Q: Which surface does the nanobody cover on this target, a bacterial CARDB domain-containing protein?

Target: MDTRTGLGWGGKLGHNGTASVSVTNIGGVPATAKAVVVNATVTEPTAAGYITVWPSNAPQPTASNLNFVPGQTVPNLVMVKVGTDGRVKIYNAAGQVHVVFDVVGYFE

Starting nanobody: EVQLVESGGGLVQAGGSLRLSCVASGITFSDRMLAWYRQPPGNERDWVATIFGKQTLYADSVKGRFTVSRDNAKNTLYLQMNSLEPEDTATYYCWDLDEQIWGQGTLVTVSS

Predicted structure:
């Protein structure tokens, strides 16, 4: 998923915004994957804030996965369980950001 | 209440080895996906390694040098770090993917 290109989800992720993203059956990740390793990159953040990533079927946790400051490009490897529908959720705490997700590994 | 407590950090010279431990309470350790992360000074937390059942994955930067393991009877996750380099200097954290909680961290300093 790349918000800059609108692939899978269009536009920037805004303040308190949440997106649901499919991480299975894409790029060789099987439908049976239980967890994925993603390279999550935040680009063009307009404020200091953080991103939280969690399984689609779970409540949003309080922990952040990636912190950022305005204008910073911040890549980070994130390990997250896959929700029961094959999706994860992303929350942006402040400003507007572009988020790029590349799945680079998985567990079955 | 689930709690994770890391230990085993300290000062070690480059080329040396260190083993970190993460003791869990309030959970049954089996069938949990558990991970190590590290936060170098002034940087964000980076994923290091994950274990689930017999499956393990490692970040490219630590493959061949670090080994993650667990002892379910002791509710303990381990990270064996060999051939340490100054860039491995960081606070190391244990992460429970199921509960999505962090431990307090243990500092590893690798001197040249």
């Amino acid at each position: 998923m790349d918000t800059r290109t609108g692939l899978g989800w269009g536009g920037k992720l805004g303040h308190n915004g949440t997106a649901s993203v499919s991480v299975t059956n894409i790029g060789g990740v099987p439908a049976t994957a239980k967890a994925v390793v993603v390279n999550a990159t935040v680009t063009e953040p307009t404020a200091a804030g953080y991103i939280t990533v969690w399984p689609s079927n779970a409540p949003q946790p309080t922990a952040s996965n990636l912190n950022f400051v305005p204008g910073q490009t911040v890549p980070n490897l994130v390990m997250v369980k896959v929700g029961t529908d094959g999706r994860v959720k992303i929350y942006n705490a402040a400003g507007q950001v572009h988020v790029v997700f590349d799945v680079v590994g998985y567990f079955e | 209440e689930v709690q994770l407590v890391e230990s085993g950090g300290g000062l070690v010279q480059a080329g040396g080895s260190l083993r970190l431990s993460c003791v869990a309470s309030g959970i049954t350790f089996s069938d949990r996906m558990l991970a190590w992360y590290r936060q170098p000074p002034g940087n964000e937390r980076d994923w290091v390694a994950t274990i689930f059942g017999k499956q393990t994955l490692y970040a490219d930067s630590v493959k061949g040098r670090f080994t993650v393991s667990r002892d379910n009877a002791k509710n303990t996750l381990y990270l064996q770090m060999n051939s340490l380099e100054p860039e491995d200097t960081a606070t190391y954290y244990c992460w429970d993917l199921d509960e999505q909680i962090w431990g307090q961290g243990t500092l590893v300093t690798v001197s040249s």

A: A face of strands, including K34, A35, V37 and N76 to K81, and the loops around it, with P61, A63 and S64. Numbering is sequential along each chain, with no antibody scheme. Every structure and outcome here is computed, not measured.

Q: The first round is T50->E/F52->L. Which way does binding move?

A: Both sit in the binder's CDR2, with no assignable contacts because the starting design has no reliable pose. Binding is predicted to deteriorate. The variant also lacks one, so the cause is unclear.

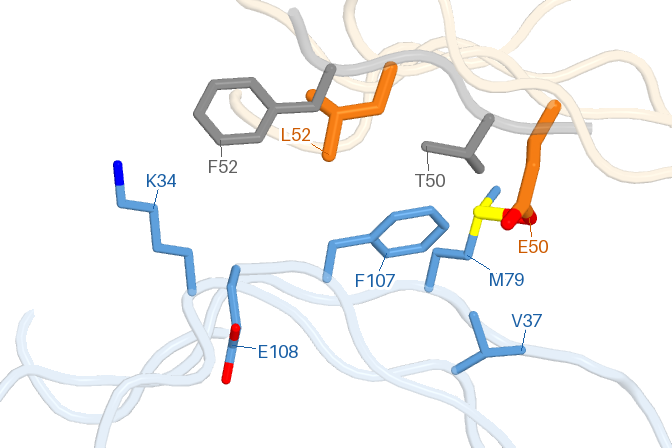
T50->E/F52->L near target V37, M79 and F107, with old side chains gray, new ones orange and target residues blue. Dashes in these pictures mark polar contacts in a single prediction; some don't hold up in repeat predictions, and the text doesn't count them.

Q: What does L57->T/Q100->L do to complex formation?

A: These CDR2 and CDR3 residues likewise have no known partners. Complex formation is predicted to be disfavoured, and no pose emerges to explain why.

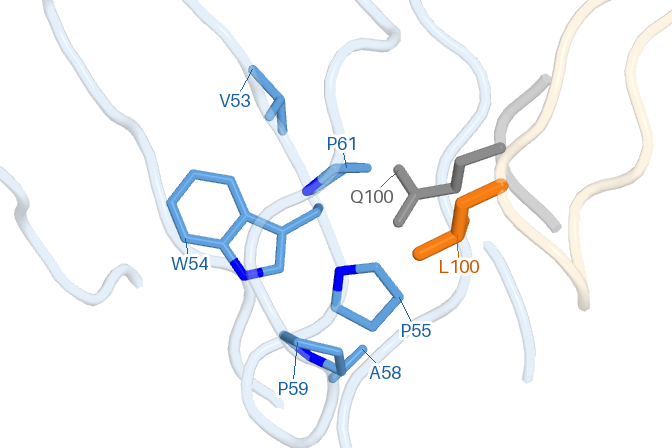
Q100->L near target V53, W54 and P61.

Q: How does L57->Y/D98->S look?

A: It adds a ring to CDR2 and removes a charge from CDR3, with the original contacts unknown. Poor: predicted binding deteriorates, and the placement stays uncertain.

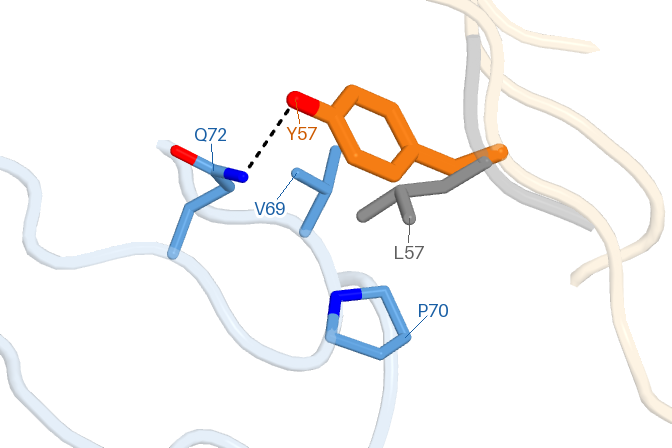
L57->Y near target V69, P70 and Q72, with the old binder laid onto the new pose.

Q: And T56->S/L57->P?

A: These CDR2 neighbours have no established contacts either. Modelled binding declines. Proline restricts the backbone, but without a dependable pose neither replacement can be blamed.

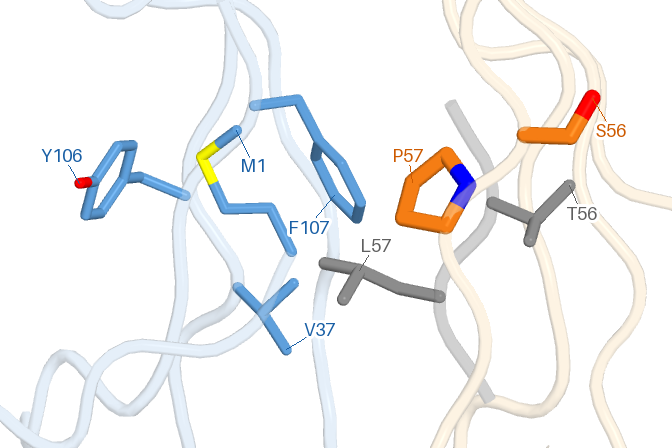
T56->S/L57->P near target M1, V37 and F107.

Q: What about M33->L/L97->Q?

A: Neither M33 in CDR1 nor L97 in CDR3 has a defined partner. Complex formation is predicted to be favoured, and this becomes the incumbent, the best design so far. A credible pose appears: L33 packs against target M79, while Q97 rests against V80 and K81 and hydrogen-bonds to the K81 backbone. Leucine suits a hydrophobic patch, and glutamine offers a bond leucine cannot make, though their contributions are not separated.

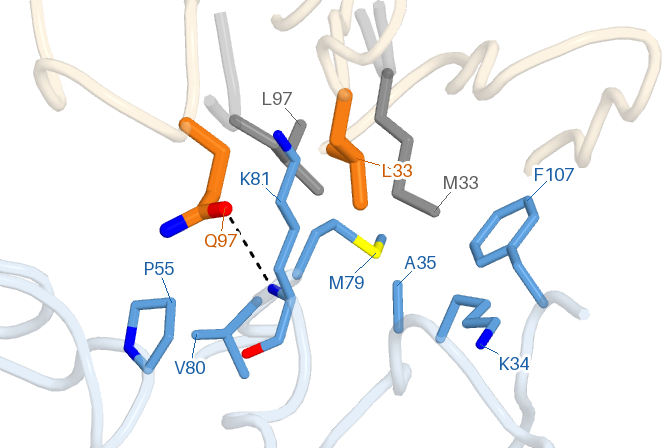
M33->L/L97->Q near target M79, V80 and K81.

Q: How does R32->H/E99->D look?

A: R32 grazes target K81, and E99 has no lasting contact. Promising: predicted binding improves, and both replacements carry forward. Their own contacts hardly change. Elsewhere, binder Y37 and W102 gain hydrogen bonds to the backbones of target L77 and S64, and W95 meets A63, while binder Q100 loses its bond to the V53 backbone. The benefit may come indirectly, from better seating.

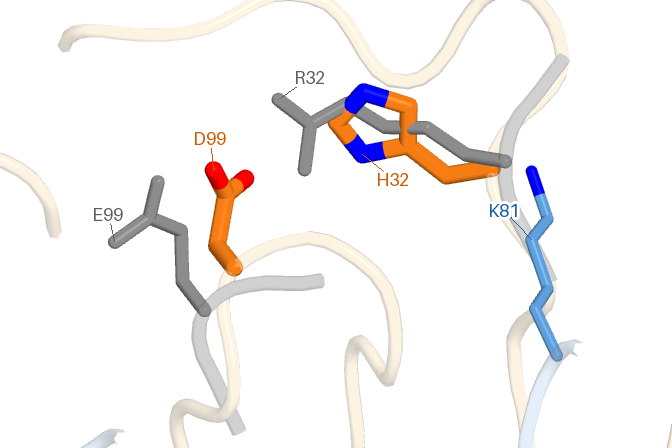
R32->H/E99->D with target K81.

Q: Which way does L33->F/D98->Y move binding?

A: L33 now lightly touches target A35, M79 and K81, while D98 packs against K81 and forms a salt bridge with it. Predicted binding deteriorates sharply, and the pose becomes unreliable. Tyrosine cannot keep the charge pair, and phenylalanine may crowd the strands; either could be responsible.

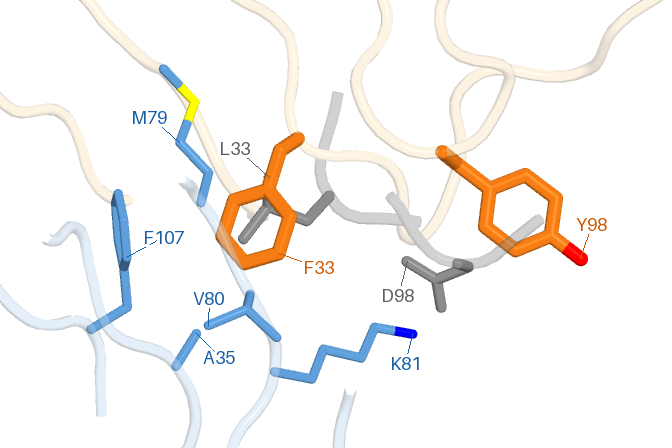
L33->F/D98->Y near target A35, M79 and K81.

Q: Does K54->G/Q100->R affect complex formation?

A: Binder K54 has no steady partner, and Q100 lies against target P61. The models disfavour this complex. G54 stays uninvolved, while R100 packs against P61 and A63 and hydrogen-bonds to N65 and the V53 backbone. Binder L33 and Q97 gain contacts with M79, but the Y37 bond to L77, W95 on A63 and Q97 on V80 disappear. The long arginine may win its contacts at other residues' expense.

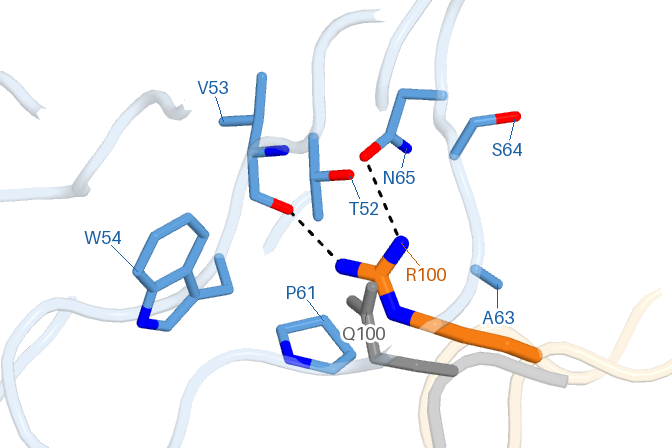
Q100->R near target V53, P61, A63 and N65.

Q: How does Q100->L look alone?

A: It replaces the glutamine against target P61. Poor: binding is expected to weaken. Leucine keeps that contact, binder D31 gains a salt bridge to K81, and L33 and Q97 meet M79. However, W95 leaves A63, Q97 stops packing against K81, and W102 loses its S64 bond. Branched bulk here may unsettle the neighbouring contacts.

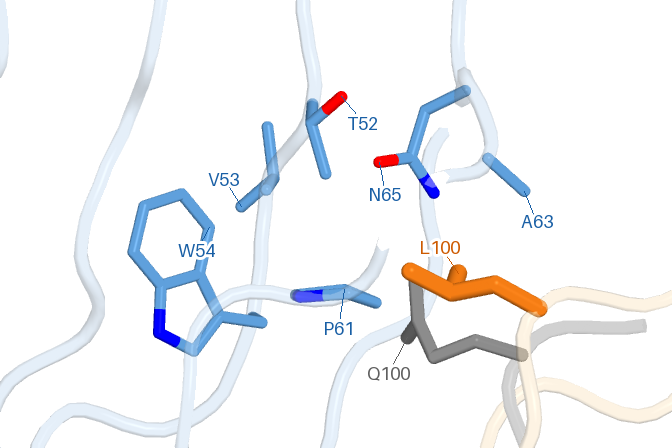
Q100->L near target P61, A63 and N65.

Q: Which direction for T50->I?

A: T50 rests against target F107. No directional change is predicted, so the incumbent stays. Isoleucine reaches V37 and M79 as well, and the pose shifts. Binder L33 and A35 gain packing, but Y37, W47 and W95 lose contacts with L77, M79 and A63 respectively. The gains and losses seem to cancel.

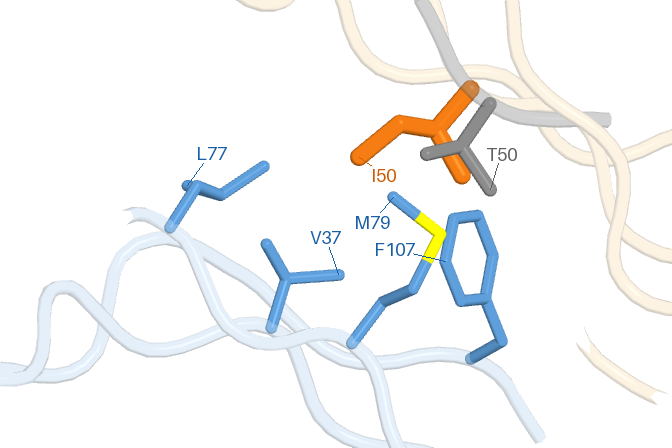
T50->I near target V37, M79 and F107.

Q: What does D31->Y/F52->W do to the complex?

A: D31's backbone hydrogen-bonds to target K81, and F52 nestles among K34, A35, K81 and F107. Formation is predicted to be strongly disfavoured, with no trustworthy pose left. Tryptophan may overfill the space phenylalanine occupies, although the tyrosine could also contribute.

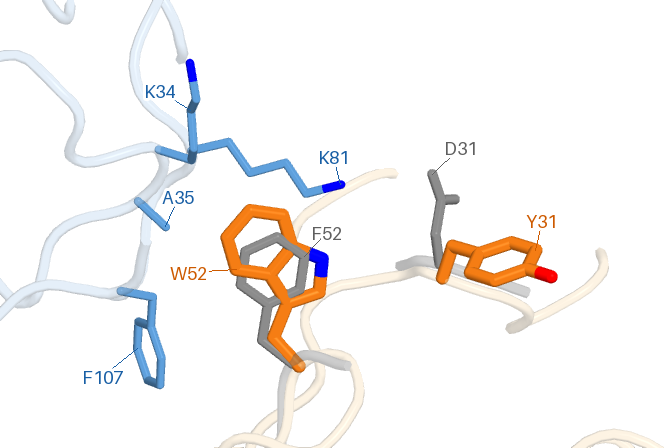
D31->Y/F52->W near target K34, A35, K81 and F107.

Q: How does D31->Q/H32->F look?

A: D31 makes that backbone bond, and H32 just brushes target K81. Poor: modelled binding deteriorates. Both contacts survive and binder L33 gains packing against M79, so the contacts do not explain it. Losing a negative charge near the lysine is one possibility, consistent with the previous round.

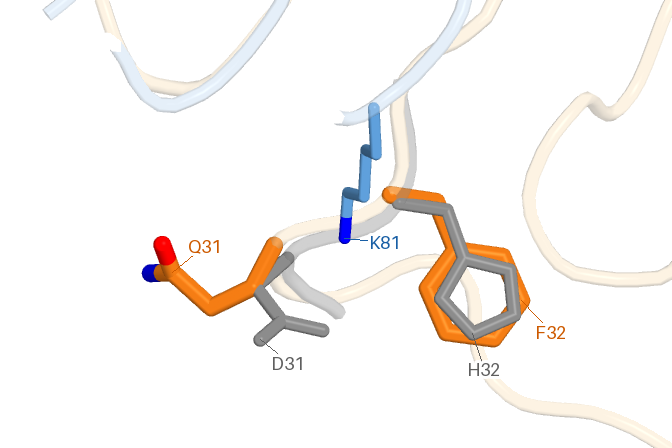
D31->Q/H32->F with target K81.

Q: Which way does Q100->A move binding?

A: Q100 still leans on target P61. Predicted binding improves, making this the incumbent. Alanine keeps the P61 contact, and binder L33 settles against M79. Given the leucine and arginine results, a small side chain probably lets CDR3 fit without disturbing other contacts.

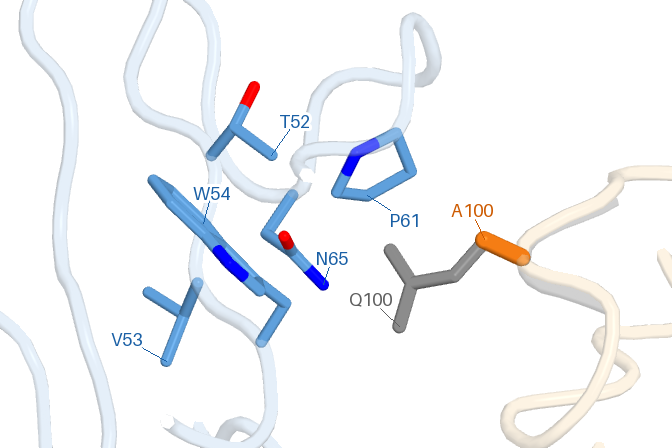
Q100->A near target V53, P61 and N65.

Q: And S30->E/K54->S?

A: Neither binder residue, in CDR1 and CDR2 respectively, steadily touches the target. Complex formation is predicted to be unaffected. The new side chains make no contact either, which probably explains it, and binder L57 reaching target M1 brings no evident benefit.

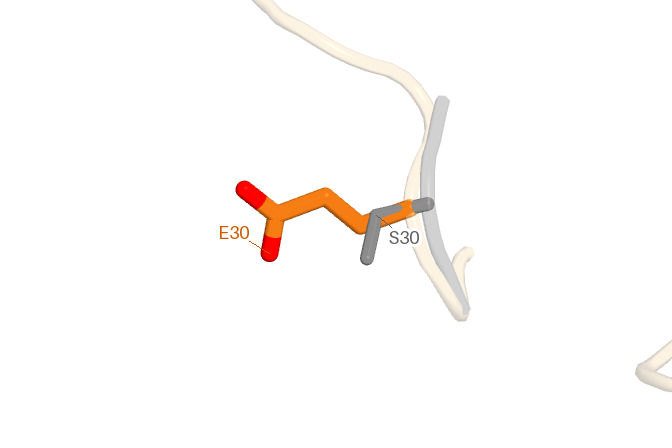
S30->E, with no target residue close enough to draw.

Q: How does F29->L look?

A: F29, in CDR1, has no lasting target contact. Unremarkable, with predicted binding unchanged. Leucine also stays off the target, and although binder L33 gains packing against V80 and K81, that appears to matter little.

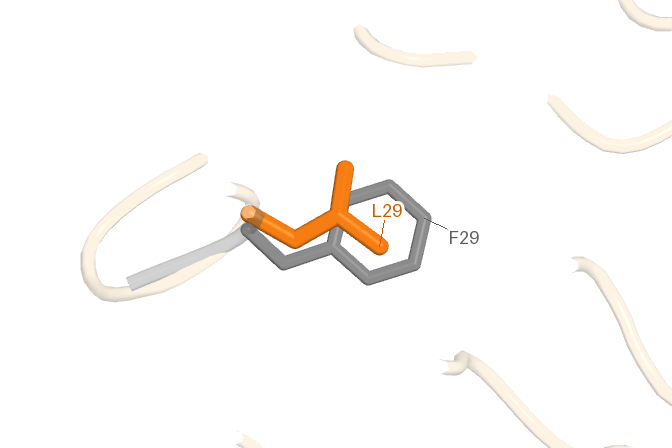
F29->L, with no target residue within drawing range.

Q: Does combining them as F29->L/K54->S move binding?

A: Both original residues lie clear of the target. The prediction shows no directional change. The replacements stay clear too, and the same extra L33 packing recurs without evident gain.

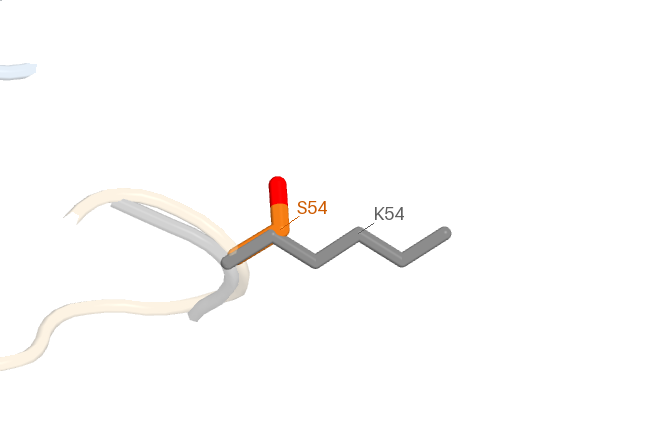
K54->S, with no target residue near enough to show.

Q: What does S30->E/T56->Y do?

A: Neither S30 nor T56 holds a target contact. Modelled complex formation is unaffected. E30 remains free, and Y56 only skims target M1, probably too lightly to help.

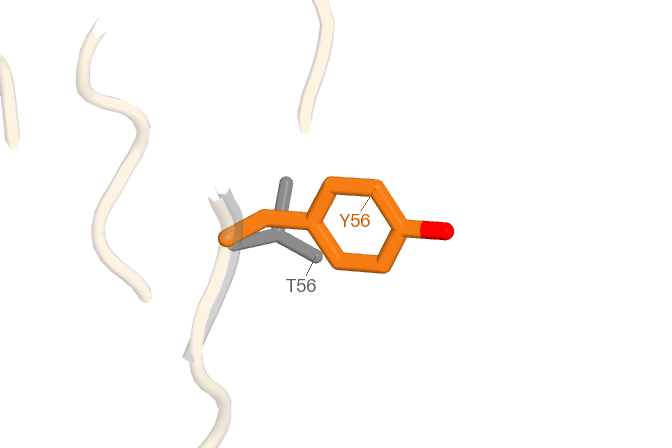
T56->Y, with no target residue close enough to draw.

Q: How does F29->L/S30->E look?

A: These CDR1 neighbours have no steady target partners. Unremarkable: expected binding is unchanged, and neither gains a partner. Binder L33 adds V80 and K81, while Q97 trades packing on K81 for P55, apparently an even exchange.

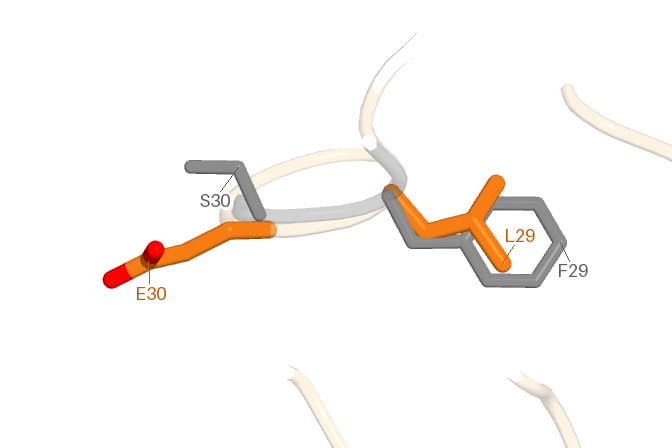
F29->L/S30->E, with no target residue within drawing range.

Q: Which direction for H32->G/L33->V?

A: H32 grazes target K81, and L33 packs against M79. Predicted binding deteriorates greatly, and the pose is no longer dependable. Valine may be too short to reach M79, and glycine may loosen CDR1; the two effects cannot be separated.

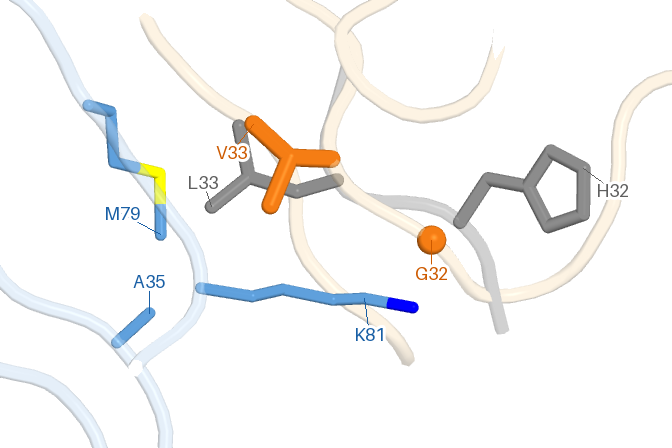
H32->G/L33->V near target A35, M79 and K81.

Q: Which design is best overall?

A: The one carrying R32->H/M33->L/L97->Q/E99->D/Q100->A. It is predicted to bind far better than the start, with moderate confidence in the interface.

Final nanobody: EVQLVESGGGLVQAGGSLRLSCVASGITFSDHLLAWYRQPPGNERDWVATIFGKQTLYADSVKGRFTVSRDNAKNTLYLQMNSLEPEDTATYYCWDQDDAIWGQGTLVTVSS

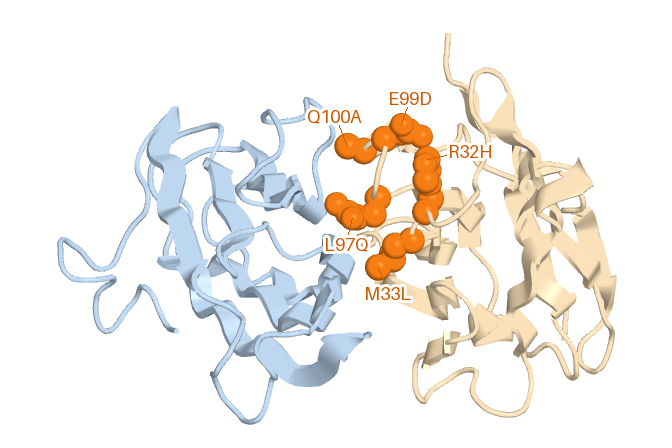
The whole final complex, with the target pale blue, the binder pale orange and side chains that differ from the start as orange spheres.

Q: What does this target want from a binder?

A: The predictions favour hydrophobic cover over target L77, M79 and F107, supplied by binder L33, W47, T50, F52 and L57. Beside it, target K81 takes polar partners: a salt bridge from D98, a hydrogen bond from the D31 backbone, and one from Q97 to its own backbone. A small residue at binder position 100 suits P61, with W95 against A63.

Binder Y37, W102 and Q55 bond to the backbones of target L77, S64 and E108, and E44 bonds to Q72, though none of these was varied. Binder positions 29, 30, 54 and 56 tolerate some replacements without predicted gain.

The models argue against leucine or arginine at 100. Less certainly, because those replacements came in pairs, they argue against resizing L33, enlarging F52, or removing the acids at 31 and 98. Extra contacts at one position offer little when they displace those elsewhere.